The target was a fibroblast growth factor from Euteleosteomorpha, a group of bony fishes: MDGEETESPPRSSQVQEHCLASTTPSGMSEGEVTVFQLVPVTPDLSKLGQRSLIKLYCRNGGHHLRILPDGTVNGGTRENDPYETLRLTSVSAGMVVIKGETTGRYLAMNKNGLLYGSQTLNDECYFLENFEENNYNTYRSQKYCWYVALKRNGQPKLGPSTHSGQKAILFLPRSTSNV

The starting design was a 64-residue minibinder: QPLTPQQQILQYLEDNPGISEAEFERYVRRIAREQMPGGPPEEDEQEIQAFLRMYRKAQREAQQ

The two are predicted to dock like this:
């Protein structure tokens, strides 16, 4: 089917509820929606091991993000907490899915900005991973644009109350030894 | 399974559609004090204001 229009007028895009920048018609007024597939740079894999198993240390209060069996998401400080073990999977450049290894639940954010552990992979489970200073990362809901965050006491911070510049949104990935 | 503080606040708003903003704010501030003590006041205030914005949005949608 070669009905692809190369110079088509602005297509009716699906409603953009994501935090991706809106398409800009930089001199081309067609509302072209470009599906961009980034191929990550292939690193030296000889030393990576099972890096997919990590903990996310929150700079605000020192808790590790955890996903509980009932779908609760919060922070913990207990040594050897099995719910703090996460598996990060890159699904495209700068976008990850975060799965609780023990529970099999996916980190997600709903329309009210509540963090939860989803039993299924859905469109609320995708996060933009950005690198900040000192090896901290931020994780931003791709659908709602709010950040994953923990308060100083380890409770989740509501998405609408998050913004850049808060310690609450800064997470340090810590490798969990597989040996 | 007990609701988290955030879930309680959202459930309360849903269960009380006629609640005034002042009454809702008092509820949110009570939950913040009782269930999240010792946090920085700035974090609590940011979250309280987020809930109040959600209240105002719900009121606008109800008025059409």

The site consisted mostly of target loops, which offered the positive charges of Lys151, Arg152 and Lys157, polar groups such as Asn60 and Asn112, and the nonpolar Leu158. Leu114 on a strand and the helical Pro160 and Ser161 completed the main surface. The binder met it with its first and third helices and a loop. All the structures and binding effects that follow came from computation, with nothing measured in a laboratory.

## Step 1

We begin with Q6I/Q7M/E43W/Q46L. In the first helix, Gln6 lay against target Leu114 and Leu158 and hydrogen-bonded to the Pro156 backbone, while Gln7 grazed Leu114. In the third, Glu43 touched target Lys151 and hydrogen-bonded to Asn60 and the Arg152 backbone, and Gln46 hydrogen-bonded to Lys157.

The variant scored far below the starting design and could not be placed reliably on the target. Trading polar side chains for hydrophobic ones probably sacrificed hydrogen bonds, though no single edit could be blamed.

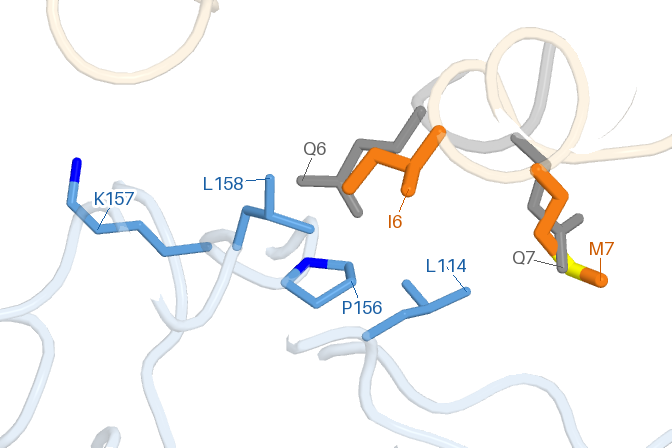
Q6I and Q7M beside target Leu114, Pro156, Lys157 and Leu158, with old side chains gray, new ones orange and target residues blue. Dashes in these pictures mark polar contacts in a single prediction; the discussion ignores those that don't recur across predictions.

## Step 2

E43D kept the charge but removed one methylene from the side chain that reached target Asn60, Lys151 and Arg152.

Predicted binding was reduced, and the binding geometry became uncertain. Charge alone seemed insufficient here, perhaps because aspartate could not reach the same partners.

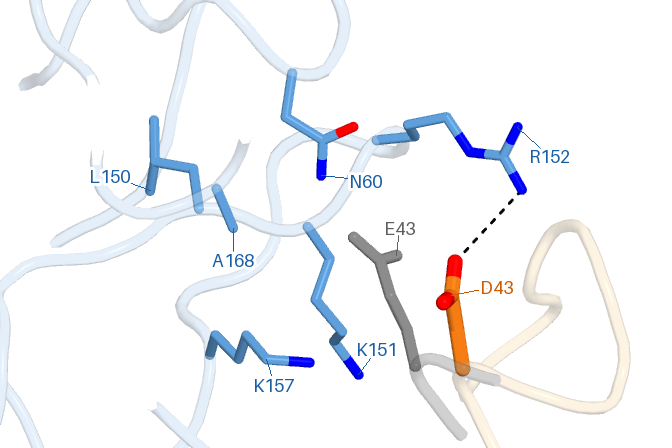
E43D with target Asn60, Lys151, Arg152 and Lys157.

## Step 3

Q7L/E47T changed Gln7, at the fringe of target Leu114, and the third helix's Glu47, which formed a salt bridge with target Lys151 and rested against Leu158.

This design was predicted to bind much more weakly, with no dependable placement. Threonine cannot form that salt bridge, a plausible cause, although the leucine may also have contributed.

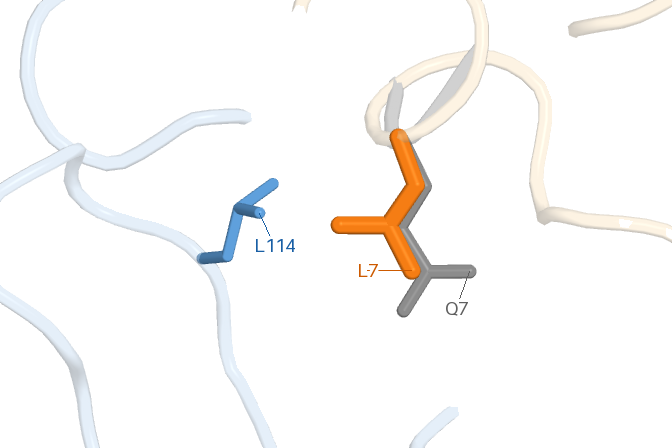
Q7L near target Leu114, with the variant laid onto the earlier pose.

## Step 4

A50H put an imidazole ring where the third helix's small Ala50 sat against target Pro160 and Ser161.

Predicted binding fell sharply, and no trustworthy complex emerged. The helix probably approached the target too closely here to accommodate a ring.

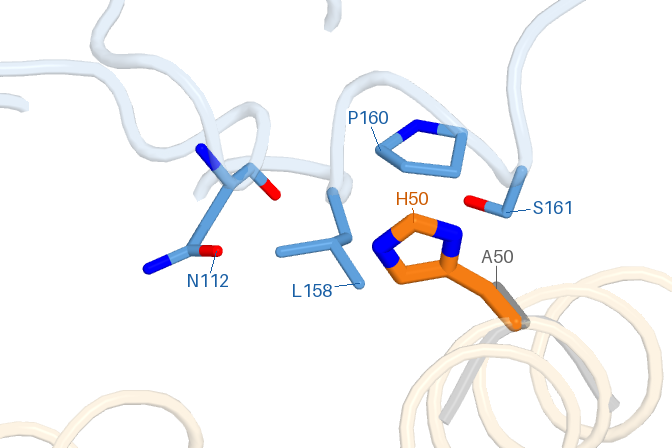
A50H overlaid on the earlier pose, with target Asn112, Leu158, Pro160 and Ser161.

## Step 5

P40F/E47D replaced the loop residue Pro40, which leaned on target Arg152, and shortened Glu47, the partner of target Lys151 and Leu158.

Predicted binding was essentially unchanged, so the starting design remained the running best. Phe40 still leaned on Arg152. Asp47 kept the salt bridge and hydrogen-bonded to target Ser161 and the Leu158 backbone. Binder Glu43 and Asp44 gained salt bridges to Arg152 and Lys151 respectively, and binder Gln46 gained a backbone hydrogen bond with Ser161, which Ala50 no longer touched. The shorter acid seemed workable in this pairing, but the added polar contacts brought no net benefit.

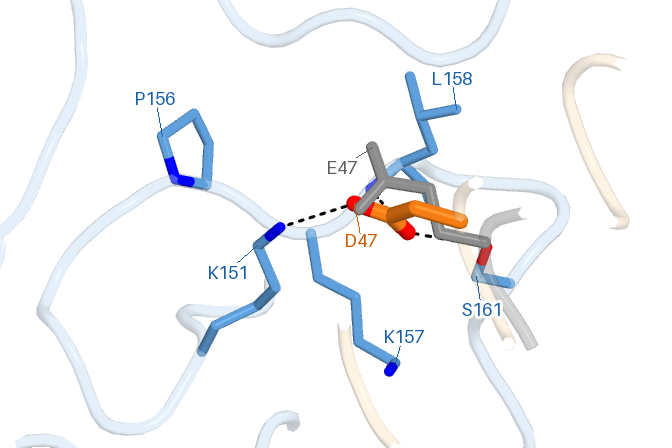
E47D with target Lys151, Lys157, Leu158 and Ser161.

## Step 6

Next came L10I/E43W. Leu10, in the first helix, nestled against target Asn112 and Leu114, while Glu43 held its hydrogen bonds to Asn60 and the Arg152 backbone.

The pair scored far below the running best, without a credible binding mode. A bulky, uncharged tryptophan probably suited this polar spot poorly, but isoleucine's different branching could have mattered too.

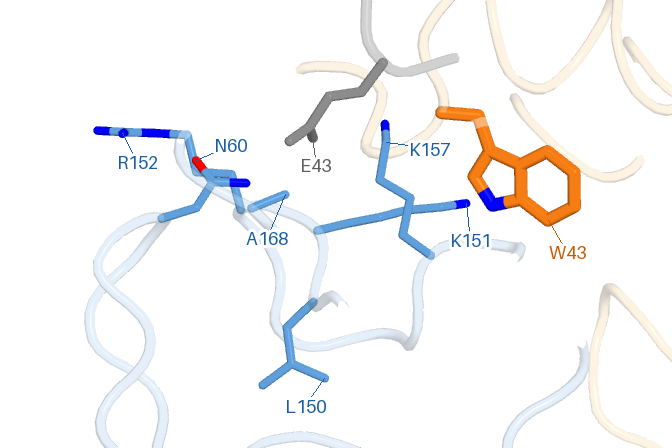
E43W superposed on the earlier pose, near target Asn60, Lys151, Arg152 and Lys157.

## Step 7

E47S alone substituted a short hydroxyl side chain for the glutamate that paired with target Lys151 and touched Leu158.

Predicted binding was greatly reduced, and the binder's position was unresolved. Since aspartate had been tolerated, the result suggested that a neutral polar group could not stand in for the negative charge.

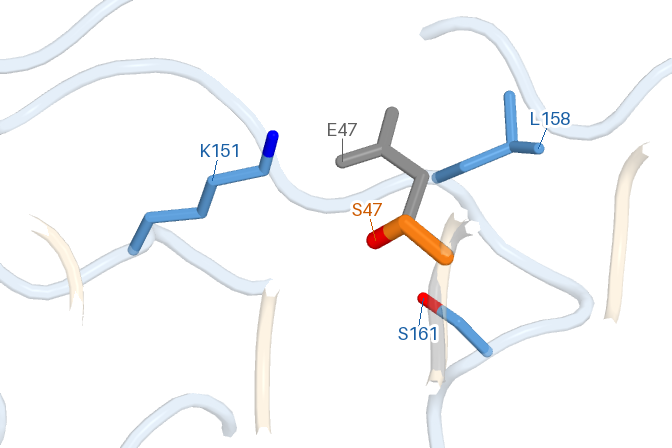
E47S set on the earlier pose, with target Lys151, Leu158 and Ser161.

## Step 8

E47A trimmed that same partner of target Lys151 and Leu158 to a methyl group.

It was predicted to bind far more weakly and had no reliable placement. Alanine favors helices, so the missing carboxylate was a likelier explanation than a disrupted helix.

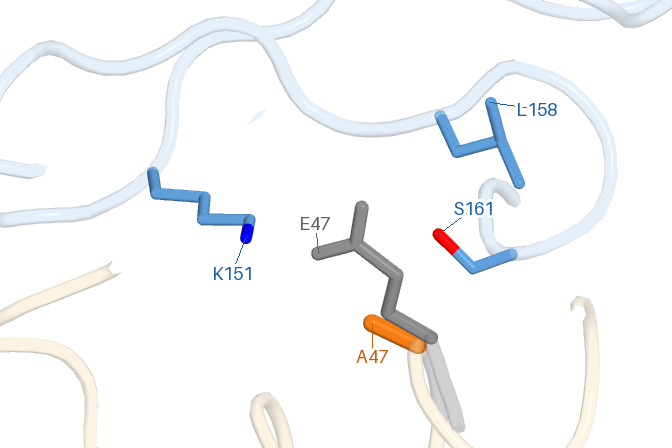
E47A on the earlier pose, beside target Lys151, Leu158 and Ser161.

## Step 9

Q7E/R30Q altered Gln7, which only brushed target Leu114, and Arg30, a second-helix residue without lasting target contact.

Predicted binding improved, and the variant became the running best. Glu7 still only brushed Leu114, and Gln30 made no persistent contact, so the contacts did not explain the gain. Both edits made the binder more negative, which may have suited this basic site.

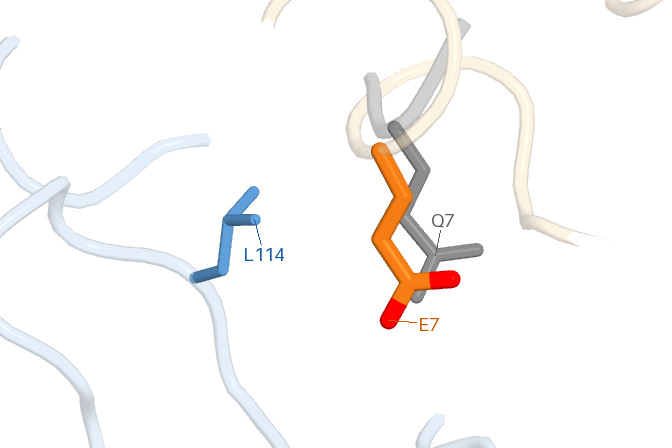
Q7E next to target Leu114.

## Step 10

E43D returned on this new background, where Glu43 lay against target Lys151 and Arg152 and hydrogen-bonded to Asn60 and the Arg152 backbone.

The variant scored below the running best. Asp43 made only glancing contact with those three residues and Lys157, and both hydrogen bonds were gone. This supported the idea that glutamate's extra length mattered.

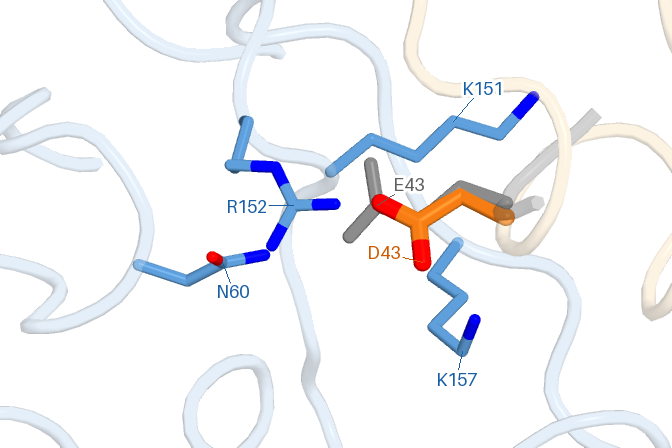
E43D among target Asn60, Lys151, Arg152 and Lys157.

## Step 11

Q1N/Q6P/D15E/P40D ranged across the binder. The terminal Gln1 touched target Asp70 and hydrogen-bonded to its backbone, while Gln6 contacted Leu114 and hydrogen-bonded to the Pro156 backbone. Asp15, in the first helix, had no regular target partner, and Pro40 rested on Arg152.

The combination was predicted to bind more tightly, and all four edits were carried forward. Asn1 only skimmed Asp70, Pro6 kept the Leu114 contact without the hydrogen bond, and Glu15 remained unengaged. Asp40 rested on Arg152. An acid beside that arginine may have helped, as might proline near the start of a helix, but their effects were not separated.

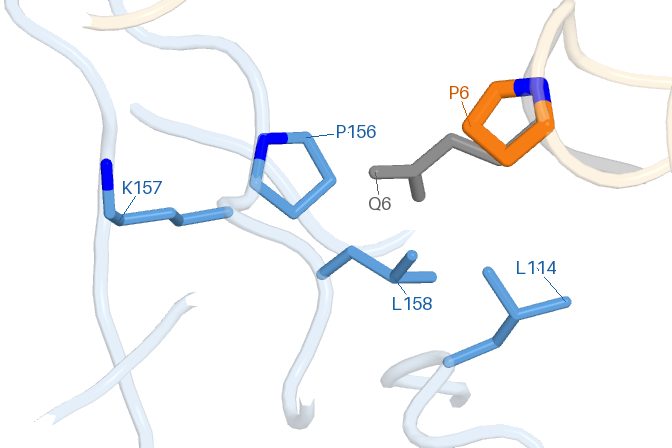
Q6P with target Leu114, Pro156, Lys157 and Leu158.

## Step 12

A32F introduced a large aromatic side chain in the second helix, where Ala32 had no sustained contact with the target.

It scored far above the running best and took its place. Phe32 had no sustained target contact either. Elsewhere, binder Glu47 gained packing against target Lys151, while Pro6 eased away from Leu114. The ring may have braced the binder's own fold, but these small contact changes did not establish why the gain was so large.

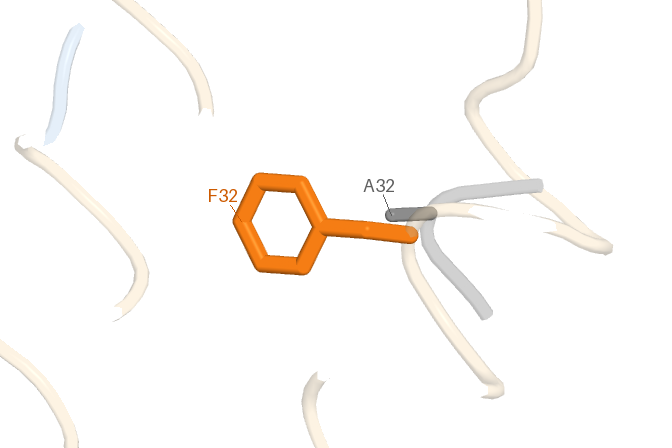
A32F, with no target residue close enough to be drawn.

## Step 13

N1Q/P6Q/Q46E/E47D restored two original glutamines and changed two third-helix residues. Asn1 now hydrogen-bonded to target Asp70, Pro6 grazed Leu114, and Gln46 hydrogen-bonded to Lys157. Glu47 lay against Lys151 and Leu158, with a salt bridge to the former and a hydrogen bond to the latter's backbone.

Predicted binding was reduced, and the running best stood. Gln1 kept a hydrogen bond to Asp70, Gln6 settled against Leu114, and Glu46 formed a salt bridge with Lys157. Asp47 retained its predecessor's polar links but lost the packing, and both new acids hydrogen-bonded to target Ser161. Binder Asp44 also paired with Lys151, and binder Met54 reached Leu158 and Pro160. The richer network gave no clear explanation for the decline.

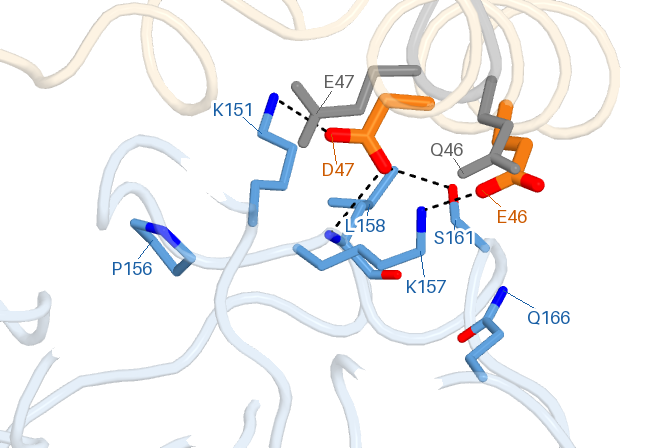
E47D and Q46E with target Lys151, Lys157, Leu158 and Ser161.

## Step 14

P6F placed an aromatic ring where Pro6 made only light contact with target Leu114.

This design was predicted to bind more weakly. Phe6 did pack against target Leu114 and Leu158, so added hydrophobic contact was not enough. Proline may have been more useful in shaping the start of the helix.

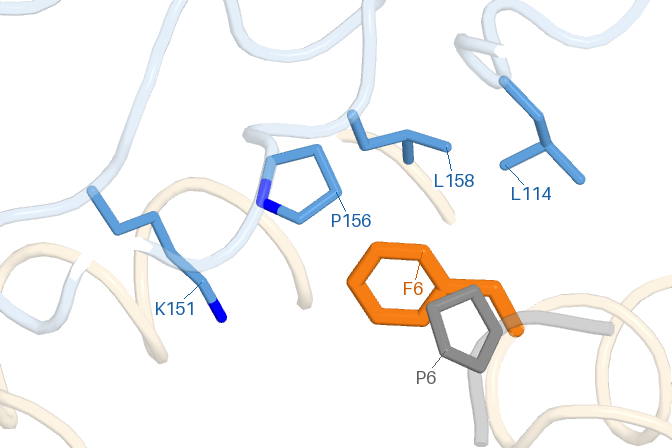
P6F near target Leu114, Lys151, Pro156 and Leu158.

## Step 15

F51I exchanged the third helix's Phe51, which lay against target Leu158, for a smaller, branched side chain.

The variant scored far below the running best. Ile51 still touched Leu158, while binder Pro6 regained packing on Leu114 and binder Asp44 formed a salt bridge with Lys151. No lost contact accounted for the drop, though the broad ring may have fitted Leu158 better or supported the binder's core.

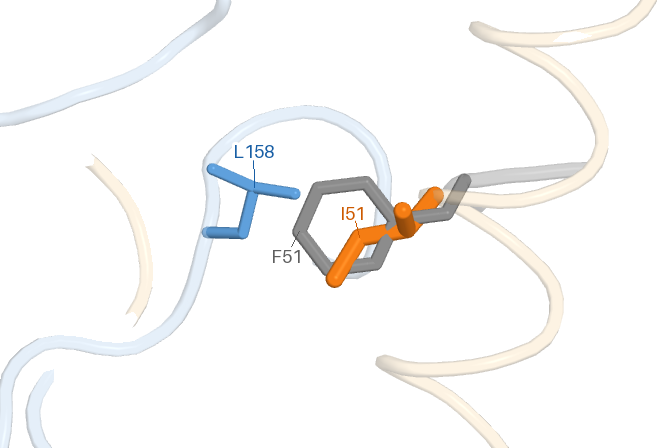
F51I against target Leu158.

## Step 16

E7Q/E43Q/D44E/E47H changed four acids. Glu7 and Asp44 lightly touched target Leu114 and Lys151, respectively. Glu43 engaged Asn60, Lys151 and Arg152, and Glu47 engaged Lys151 and Leu158.

Predicted binding dropped steeply, leaving no convincing complex. Three negative charges had gone, including the one in the Lys151 salt bridge, and a longer acid at position 44 apparently could not compensate.

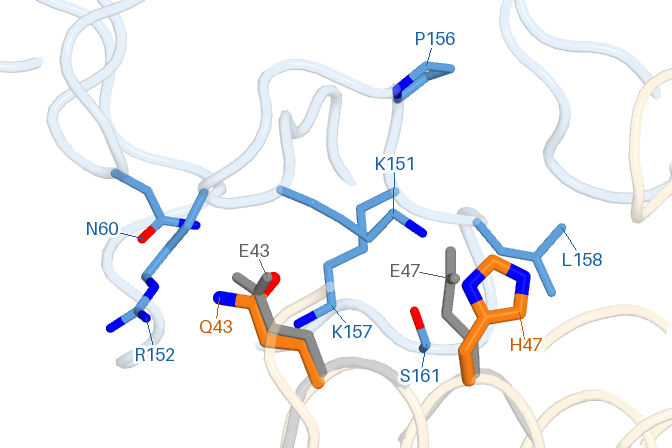
E47H and E43Q laid onto the earlier pose, with target Asn60, Lys151, Arg152 and Leu158.

## Step 17

E7D/E43M/E47L/A50Y shortened Glu7, beside target Leu114, and replaced the two glutamates that flanked target Lys151. It also enlarged Ala50, against Pro160 and Ser161.

This variant was predicted to bind much more weakly and could not be positioned with confidence. Lost carboxylates and crowding at position 50 both fitted earlier results, though their shares were unknown.

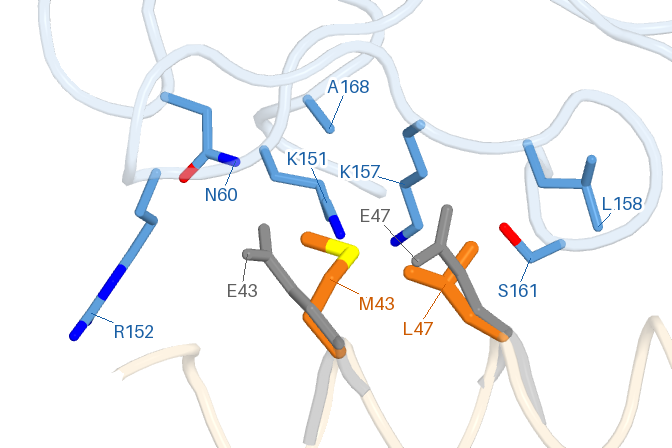
E43M and E47L overlaid on the earlier pose, with target Asn60, Lys151, Arg152 and Leu158.

## What the target wanted

The overall best came from step 12 and carried Q1N/Q6P/Q7E/D15E/R30Q/A32F/P40D. It scored far above the start, with a confidently modelled interface.

Its sequence was: NPLTPPEQILQYLEENPGISEAEFERYVRQIFREQMPGGDPEEDEQEIQAFLRMYRKAQREAQQ

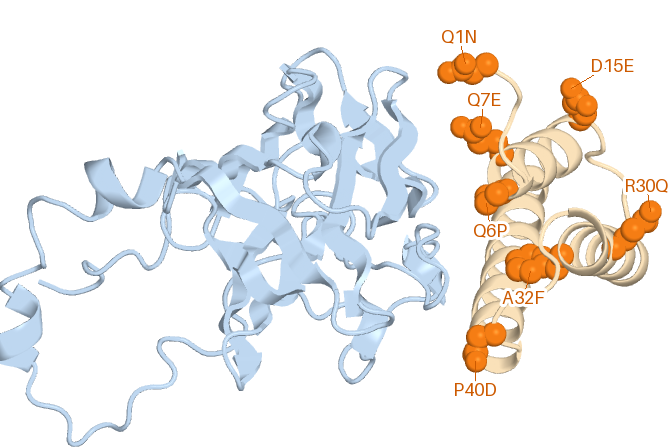
The final complex, with the target pale blue, the binder pale orange and side chains that differ from the start as orange spheres.

The predictions favored two acids on the binder's third helix. Position 43 needed glutamate, apparently for its reach to target Asn60 and the Arg152 backbone. Position 47 needed a negative charge for target Lys151, with aspartate tolerated in one pairing. Nearby, the small Ala50 suited target Pro160 and Ser161, and the aromatic Phe51 suited Leu158.

Around these, binder Asp40 formed a salt bridge with target Arg152, and binder Asn1, Gln46 and Arg53 hydrogen-bonded to target Asp70, Lys157 and the Pro160 backbone, respectively. Binder Leu10 and Met54 lay against target Asn112, with Leu10 also covering Leu114. None of these was varied alone. Away from the interface, the predictions strongly favored phenylalanine over alanine at position 32, and at its edge they preferred proline to phenylalanine at position 6.

The edits to avoid, by these predictions, were shortening or replacing Glu43, neutralizing Glu47, putting a ring at position 50 and swapping Phe51 for isoleucine. Extra contacts alone were no guarantee of tighter predicted binding.